# Antibody Fv mutants against a WYL domain-containing protein

Target, a bacterial WYL domain-containing protein (possibly a single domain of it): MGWHTEINTMFRLGKSDPTNDQLSVGKIFSTTKSNIRIYPVDIAIFLLAENWTVLGYCTIRRSEMKGSAMTLDVEVLSLFSKDESKMFTTRMKEALTITKEFPPQI

Starting Fv: VH: EVQLQQSGAELVRAGSSVKMSCKASGYTFTSSTMNWVKQRPGQGLEWIGYINLNNGDTKYNEKFKGKTTLTVDKSSSTAYMQLRSLTSEDSAVYFCARLGRTKLRNRVEYWGQGTTLTVSS VL: DISMTQGTSSLSARLGDRVTISCRASQDVRKSVNWYQQKPDGTVSLLIYYASSLASGVPSRFSGSGSGTDYSLTISTLEQEDIATYFCQQRWGFPQTFGGGTKLEIK

Structure prediction before any mutation:
């Protein structure tokens, strides 16, 4: 029998991460997550604002576990226009509602 | 090979406008964004802003927002920068630059050769 | 705006010397620092991104380091082709900003 693993296809910005105005294509920043999750390295994943707005695509360049926390290096790959962001946010929330990942107030 | 070819030097009168170009050519994996940078003689570099080559979205340094208009012609892969109400402070070399890749973890930036603008009174 | 200060505007060194160019940000820039080389002919190229990552095709004698507000570019063994002006750039804050440059000469 194989291993059951959860691969996170989204990265959501936290409070200490860049604000929407500070994001630019090619920006790299380091962040710490208190929850251990598997992020694919060098694979495009969705970039989400803290409020679940889909902002574009990013990738994880380095993932490091230290104790119960993770340190990630994140690179911004593309950023959506306002209209694109609205469309993707609507479609993403529909999908995440089905998977029960959204809304997070469980 | 990716090349960024910028338009030739410009000599223009104060108060007028100028429009310069930056054409991308070659095959590679590059970002959708074209950045613009100003360099005055004997001074450092200033970031002007960028334009998304696919959809035309722009972001400007507030210092340049009233001075500068960035546009793109998607069919020719050419970005344009227009400067208006020219003064001697606008005399500079202007570069376009674009983030690219040669491998998943490596990056390169492609820079045009620069366009020299001279504003005369 | 976040200012980037390169404390030395001009630097002379001998071939084979180890050279270090420093850059200080006015606030923590979270390692979002690039280093650029501008050759005498005006050609600009990226050397280092994200404080310490080497750009494609850049010789291994170049390295970057730093965190917080203090960053540096090191050339381990200076070569003739390294005559250029070197600029740091921060990409953490908006707008992105450059240092004033350090002109490197061979003595």
């Amino acid at each position: 029998m194989g291993w059951h693993t959860e691969i996170n296809t989204m990265f959501r910005l936290g409070k200490s991460d860049p604000t929407n105005d500070q994001l630019s294509v090619g920006k790299i920043f380091s962040t710490t997550k208190s929850n251990i999750r598997i992020y694919p390295v060098d694979i495009a994943i969705f970039l989400l604002a803290e409020n679940w707005t889909v902002l574009g695509y990013c990738t994880i360049r380095r993932s490091e576990m230290k104790g119960s926390a993770m340190t990630l290096d994140v690179e911004v790959l593309s950023l959506f226009s306002k209209d694109e962001s609205k469309m993707f946010t609507t479609r993403m929330k529909e999908a995440l509602t089905i998977t029960k990942e959204f809304p997070p107030q469980i | 090979e990716v090349q960024l070819q910028q338009s030739g030097a410009e000599l223009v009168r104060a108060g007028s406008s100028v429009k310069m170009s930056c054409k991308a050519s070659g095959y590679t994996f590059t970002s959708s964004t074209m950045n613009w940078v100003k360099q005055r003689p004997g001074q450092g570099l200033e970031w002007i802003g960028y334009i998304n080559l696919n959809n035309g979205d722009t972001k400007y340094n507030e210092k340049f927002k009233g001075k500068t208009t960035l546009t793109v012609d998607k069919s020719s892969s050419t970005a344009y920068m227009q400067l208006r109400s020219l003064t001697s402070e606008d005399s500079a070399v202007y570069f376009c630059a674009r983030l690219g890749r040669t491998k998943l973890r490596n990056r390169v930036e492609y820079w045009g050769q620069g366009t020299t603008l001279t504003v005369s009174s | 705006d976040i200012s980037m200060t390169q404390g030395t505007s001009s630097l002379s060194a001998r071939l084979g010397d180890r050279v270090t160019i420093s850059c200080r940000a006015s606030q923590d820039v979270r390692k979002s620092v690039n280093w650029y080389q501008q050759k005498p002919d005006g050609t600009v190229s990226l050397l280092i991104y994200y404080a310490s990552s080497l750009a494609s095709g850049v010789p291994s004698r170049f390295s970057g380091s730093g965190s917080g507000t203090d960053y540096s570019l090191t050339i381990s063994t200076l070569e003739q082709e390294d005559i250029a002006t070197y600029f740091c750039q921060q990409r953490w804050g908006f707008p992105q900003t450059f240092g004033g440059g350090t002109k490197l000469e061979i003595k």

The site centers on target strand residues G26 to S30, with R61, D73 and E75 in other strands, D42 in a loop, and the stretch from S16 to V25. Binder residues are marked HC (heavy chain) or LC (light chain) and numbered sequentially along each chain; unmarked residues belong to the target.

All structures and changes in binding here are predictions, not measurements. Each mutant is built on and compared with the template, the best design up to that point.

## The central strand and its flanks

Carrying HC L104V/LC Y49H, the binder is predicted to interact with the target more weakly than the template does. HC L104, in CDR-H3, rests against D42 and hydrogen-bonds to R61 through its backbone, while the framework residue LC Y49 lies on I28. Both replacements are smaller and may cover less surface, but the mutant has no reliable pose in which to check this.

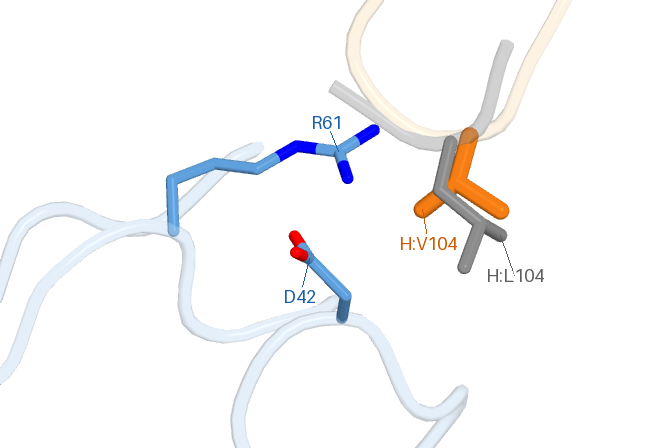
HC L104V beside D42 and R61, with the old side chain gray, the new one orange and target residues blue. In every panel, a dashed line is a polar contact in that particular model; the text follows the consensus of the predictions, so the two can differ.

HC N106D/LC S32T vs. the template: stronger predicted binding. HC 106, in CDR-H3, makes no lasting target contact as either residue. In CDR-L1, LC S32 hydrogen-bonds to the I28 backbone, whereas threonine only grazes I28. Elsewhere, HC Y50 settles against S24 and HC R107 approaches the like-charged R61. These contacts do not clearly explain the gain. Both mutations enter the template.

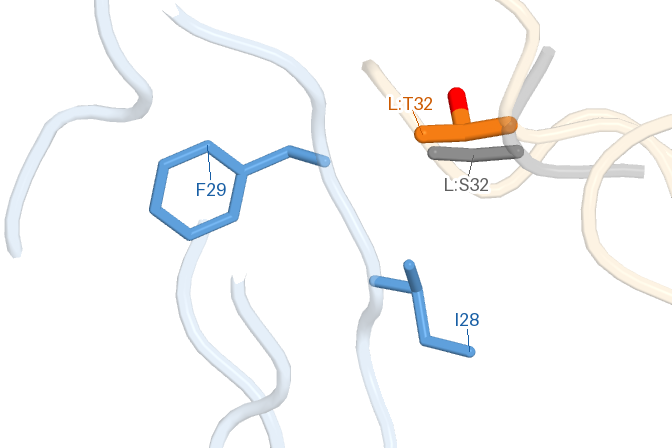
LC S32T with target I28 and F29.

The HC S32L mutant should bind less avidly than the template. This CDR-H1 serine brushes V25, but leucine finds no stable contact despite its larger hydrophobic surface. HC Y50 also leaves S24, and HC R107 moves away from R61, suggesting that the added bulk shifts the fit.

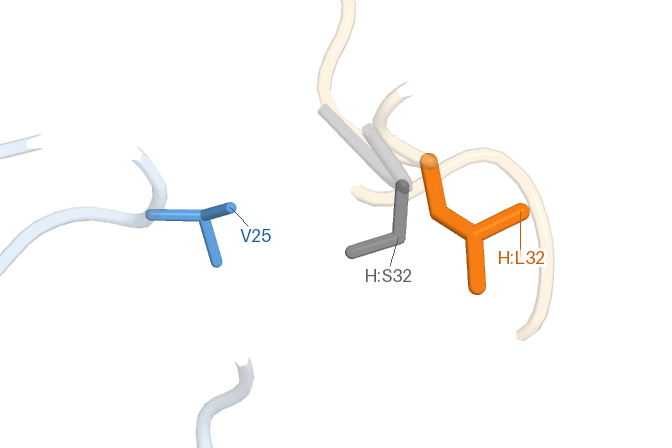
HC S32L with target V25.

Modelling places LC R30N/LC Y49G far below the template, with no dependable pose. LC R30 reaches from CDR-L1 to hydrogen-bond with the backbones of S16 and S30. Asparagine is probably too short to bridge them, and glycine removes the ring that covers I28. Either loss could be responsible.

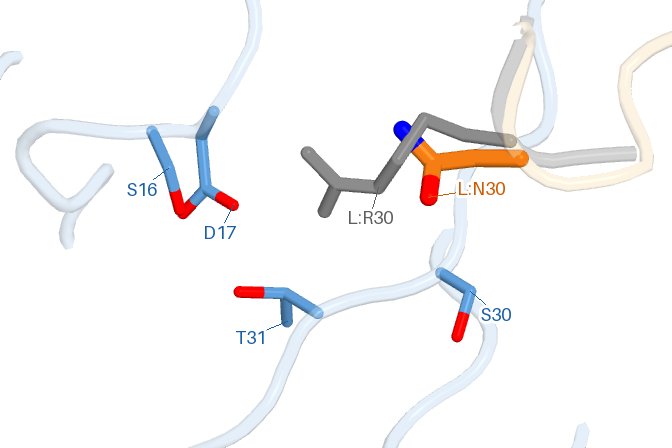
LC R30N, laid onto the template's pose, with target S16, D17, S30 and T31.

## Heavy-chain loops and CDR-L3 near S24 to G26

With HC R101L/LC Q96L, the predicted interaction is far weaker than the template's, and the binder's placement is uncertain. HC R101, in CDR-H3, forms a salt bridge with E75 that leucine cannot make. LC Q96, in CDR-L3, only skims S24, though its polar amide may also support the Fv's own structure.

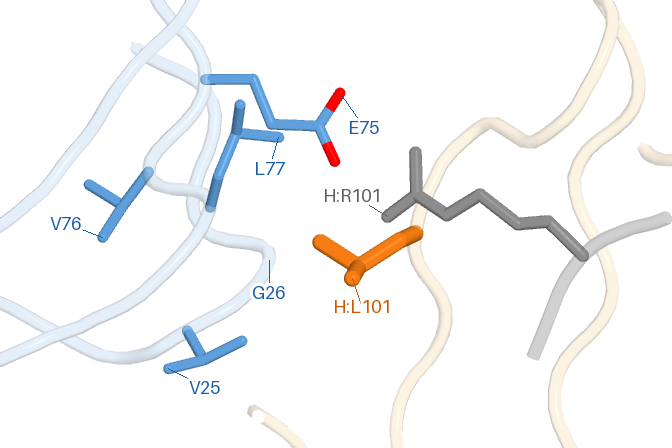
HC R101L, laid onto the template's pose, with target V25, G26, E75, V76 and L77.

HC L99P vs. the template: weaker in the prediction. HC L99 lightly touches G26 from the base of CDR-H3. Proline makes no persistent contact, and HC R107 stops packing against I28. Since proline restricts the backbone and lacks an amide hydrogen, it may reshape the loop that presents this arginine.

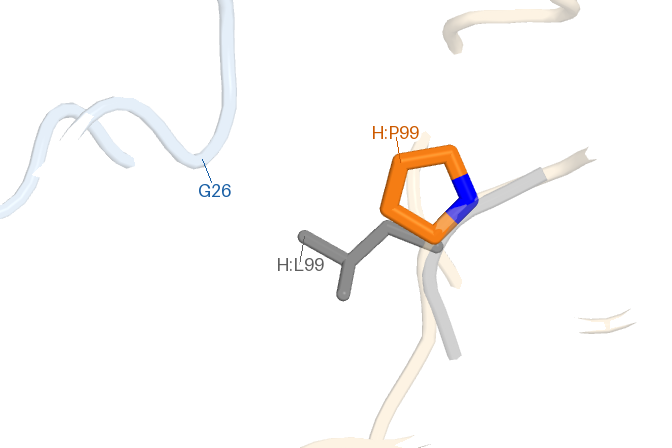
HC L99P with target G26.

The HC S31T/LC Q96L mutant is expected to bind far less avidly than the template and has no trustworthy pose. HC S31, in CDR-H1, grazes V25, and LC Q96 grazes S24; such light contacts do not explain the drop. LC Q96L now appears in two much weaker mutants, which makes it a suspect, although it is never tested alone.

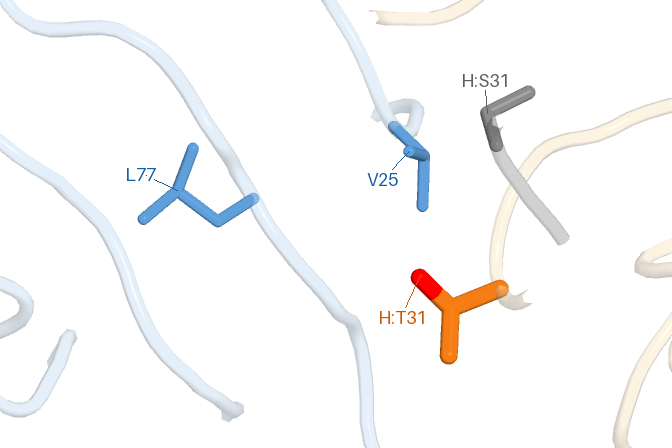
HC S31T, laid onto the template's pose, with target V25 and L77.

## The light chain along K27 to S30

The calculation puts LC Y49K/LC Y50M far below the template. LC Y49 covers I28, while LC Y50, in CDR-L2, lies against I28, F29 and D73 and hydrogen-bonds to the S30 backbone. No convincing pose remains. Flexible side chains, one of them charged, are probably poor substitutes for two flat rings on this partly hydrophobic patch.

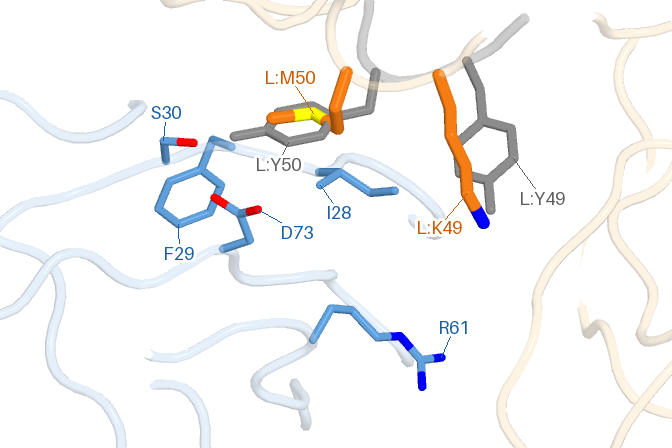
LC Y49K/LC Y50M with target I28, F29, S30, R61 and D73.

Carrying LC R91N, the binder forms a stronger predicted interaction than the template. At this stage the CDR-L3 arginine holds the target only through a backbone hydrogen bond to K27. Asparagine keeps that bond and adds one to S24. LC T32 also bonds to the I28 backbone and LC W92 to Q22, while HC Y50 loses its packing on S24. A short, neutral amide seems to let the light chain seat better. This mutant becomes the template.

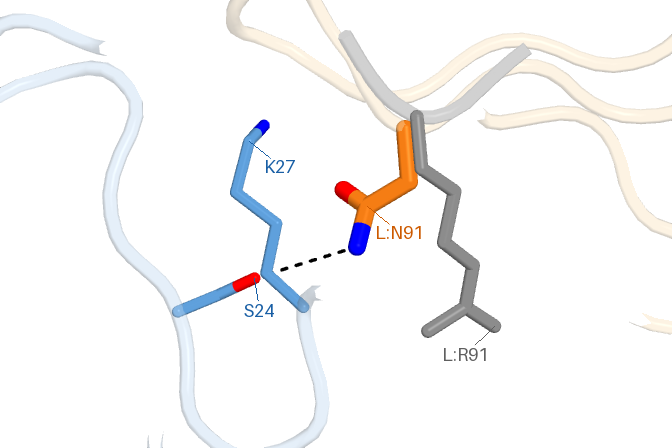
LC R91N with target S24 and K27.

## CDR-H3 at E75, with CDR-H2 and CDR-L2

HC L53T/HC R107E vs. the template: far weaker by prediction, with no settled pose. HC L53, in CDR-H2, has no regular target contact. HC R107 hydrogen-bonds to the G26 backbone, packs against G26 and I28, and forms a salt bridge with E75. Glutamate would put a negative charge beside E75, making it the likelier cause, though the two mutations are not separated.

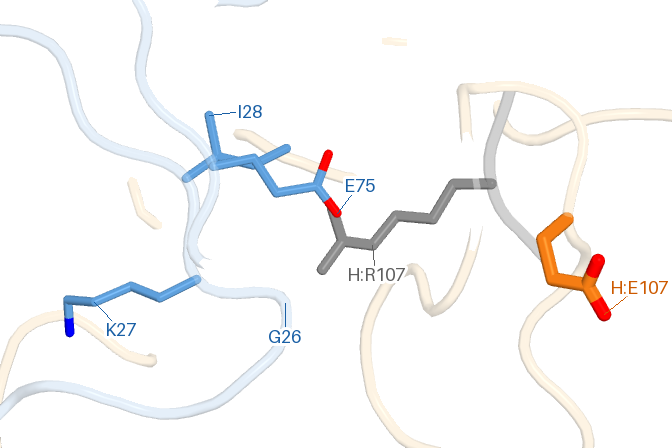
HC R107E, laid onto the template's pose, with target G26, K27, I28 and E75.

The HC R101K/LC Y50D mutant should bind far less avidly than the template, and its position on the target is unresolved. HC R101 pairs with E75 despite lying near the positive R61; lysine keeps the charge but changes its reach and geometry. At LC 50, aspartate removes the ring from I28 and F29, may not reach the S30 backbone, and brings an acid near D73. Either mutation could account for the drop.

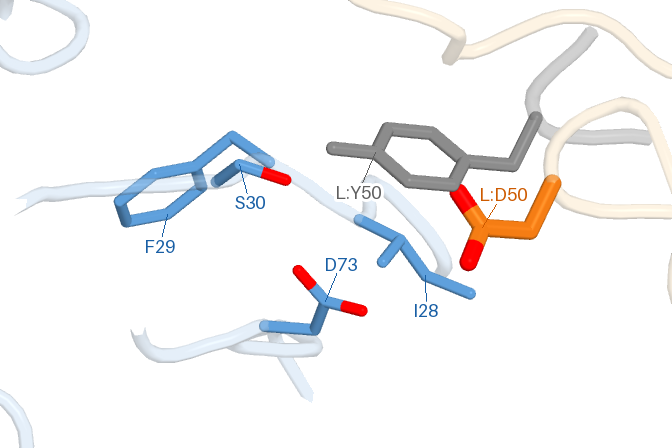
LC Y50D with target I28, F29, S30 and D73.

Computed binding for HC N52D/HC R107K falls far below the template's, again without a credible pose. HC N52, in CDR-H2, makes no consistent target contact. Lysine preserves the charge at HC 107 but lacks the broad guanidinium group that probably lets arginine engage the G26 backbone and E75 together. Charge alone may be insufficient, although the new aspartate could also contribute.

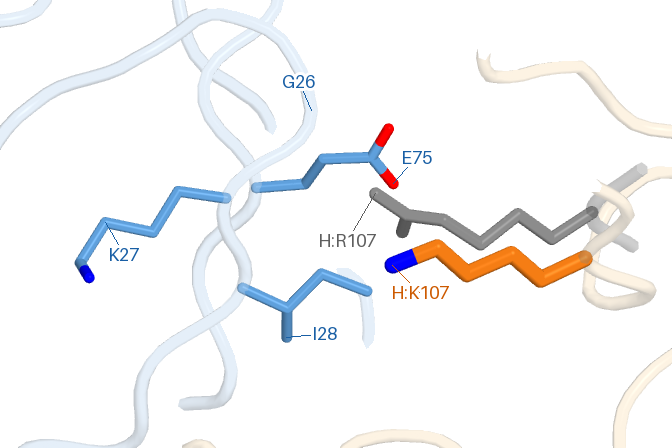
HC R107K with target G26, K27, I28 and E75.

## The D21 to S24 stretch and the S30 edge

With LC Y50F/LC G93L, the modelled interaction is stronger than the template's. LC F50 gives up the hydrogen bond to S30 but still covers I28 and F29 and now packs against D73. In CDR-L3, LC G93 only brushes Q22 and K27, whereas leucine packs against Q22. The neighboring LC F94 gains packing on Q22 and L23 and a backbone hydrogen bond to Q22.

Hydrogen bonds from HC K59 to L23, LC N91 to S24 and LC W92 to Q22 disappear. The added packing plausibly outweighs these losses, but neither mutation can be credited alone. Both are carried forward.

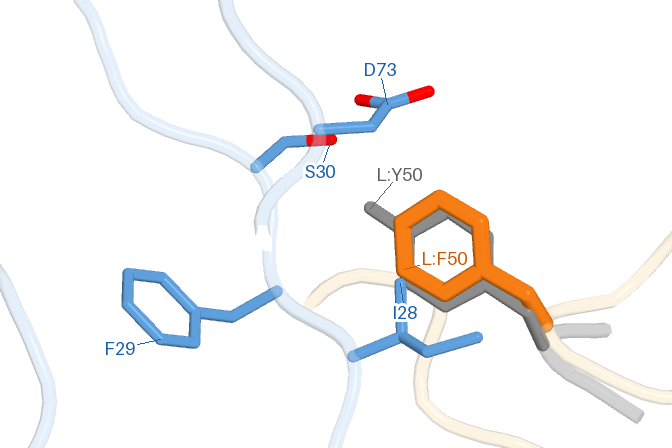
LC Y50F with target I28, F29, S30 and D73.

LC R30L/LC F94H vs. the template: weaker computed binding. Leucine cannot make LC R30's hydrogen bonds to the S16 and S30 backbones and loses steady contact. LC F94 lies across D21 through S24. Histidine keeps the backbone bond to Q22 and adds a bond to the D21 backbone, but packs only against Q22. That new bond apparently does not offset the combined losses.

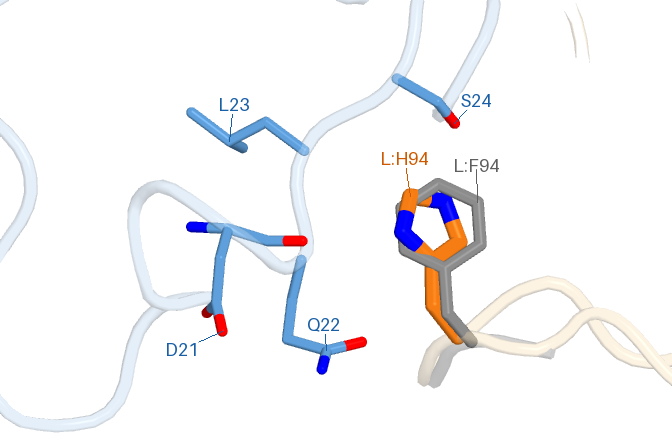
LC F94H with target D21, Q22, L23 and S24.

The HC Y50F mutant should bind about as well as the template. This CDR-H2 tyrosine just touches L23 and S24, while phenylalanine packs against S24. The hydroxyl appears dispensable, but removing it brings no clear benefit, so the template keeps tyrosine.

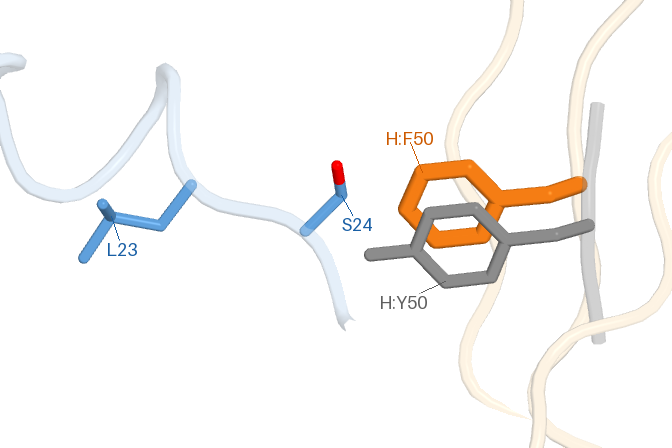
HC Y50F with target L23 and S24.

## The final design and what the target wants

The best design carries HC N106D/LC S32T/LC Y50F/LC R91N/LC G93L. Its predicted binding is far stronger than the starting Fv's, and its interface is modelled with confidence.

Final Fv: VH: EVQLQQSGAELVRAGSSVKMSCKASGYTFTSSTMNWVKQRPGQGLEWIGYINLNNGDTKYNEKFKGKTTLTVDKSSSTAYMQLRSLTSEDSAVYFCARLGRTKLRDRVEYWGQGTTLTVSS VL: DISMTQGTSSLSARLGDRVTISCRASQDVRKTVNWYQQKPDGTVSLLIYFASSLASGVPSRFSGSGSGTDYSLTISTLEQEDIATYFCQQNWLFPQTFGGGTKLEIK

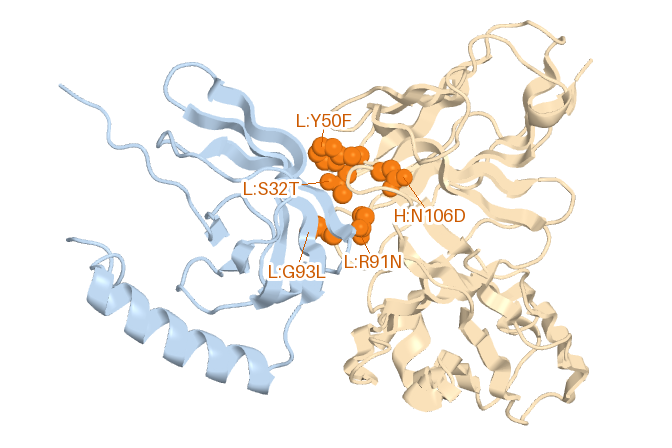
The final complex, with the target pale blue, the binder pale orange and side chains that differ from the start as orange spheres.

The predictions favor arginines in CDR-H3 facing the target's acids: HC R101 and HC R107 at E75, and HC R105, which is never varied, at D42. They also favor aromatic rings at LC 49 and LC 50 over I28 and F29, with no need for a hydroxyl at LC 50, and arginine at LC 30 to reach the S16 and S30 backbones.

In CDR-L3, the preferred arrangement is a short, neutral amide at LC 91 followed by hydrophobic side chains: LC W92 on P18, LC L93 on Q22 and LC F94 across D21 to S24. The loop's backbone supplies hydrogen bonds to K27 and Q22.

Single mutants argue against leucine at HC 32 and proline at HC 99. Paired mutants, whose evidence is less direct, argue against replacing HC R101 or HC R107 even with lysine, replacing LC Y49 or LC R30, removing the ring at LC 50, shrinking HC L104 or LC F94, and putting leucine at LC 96.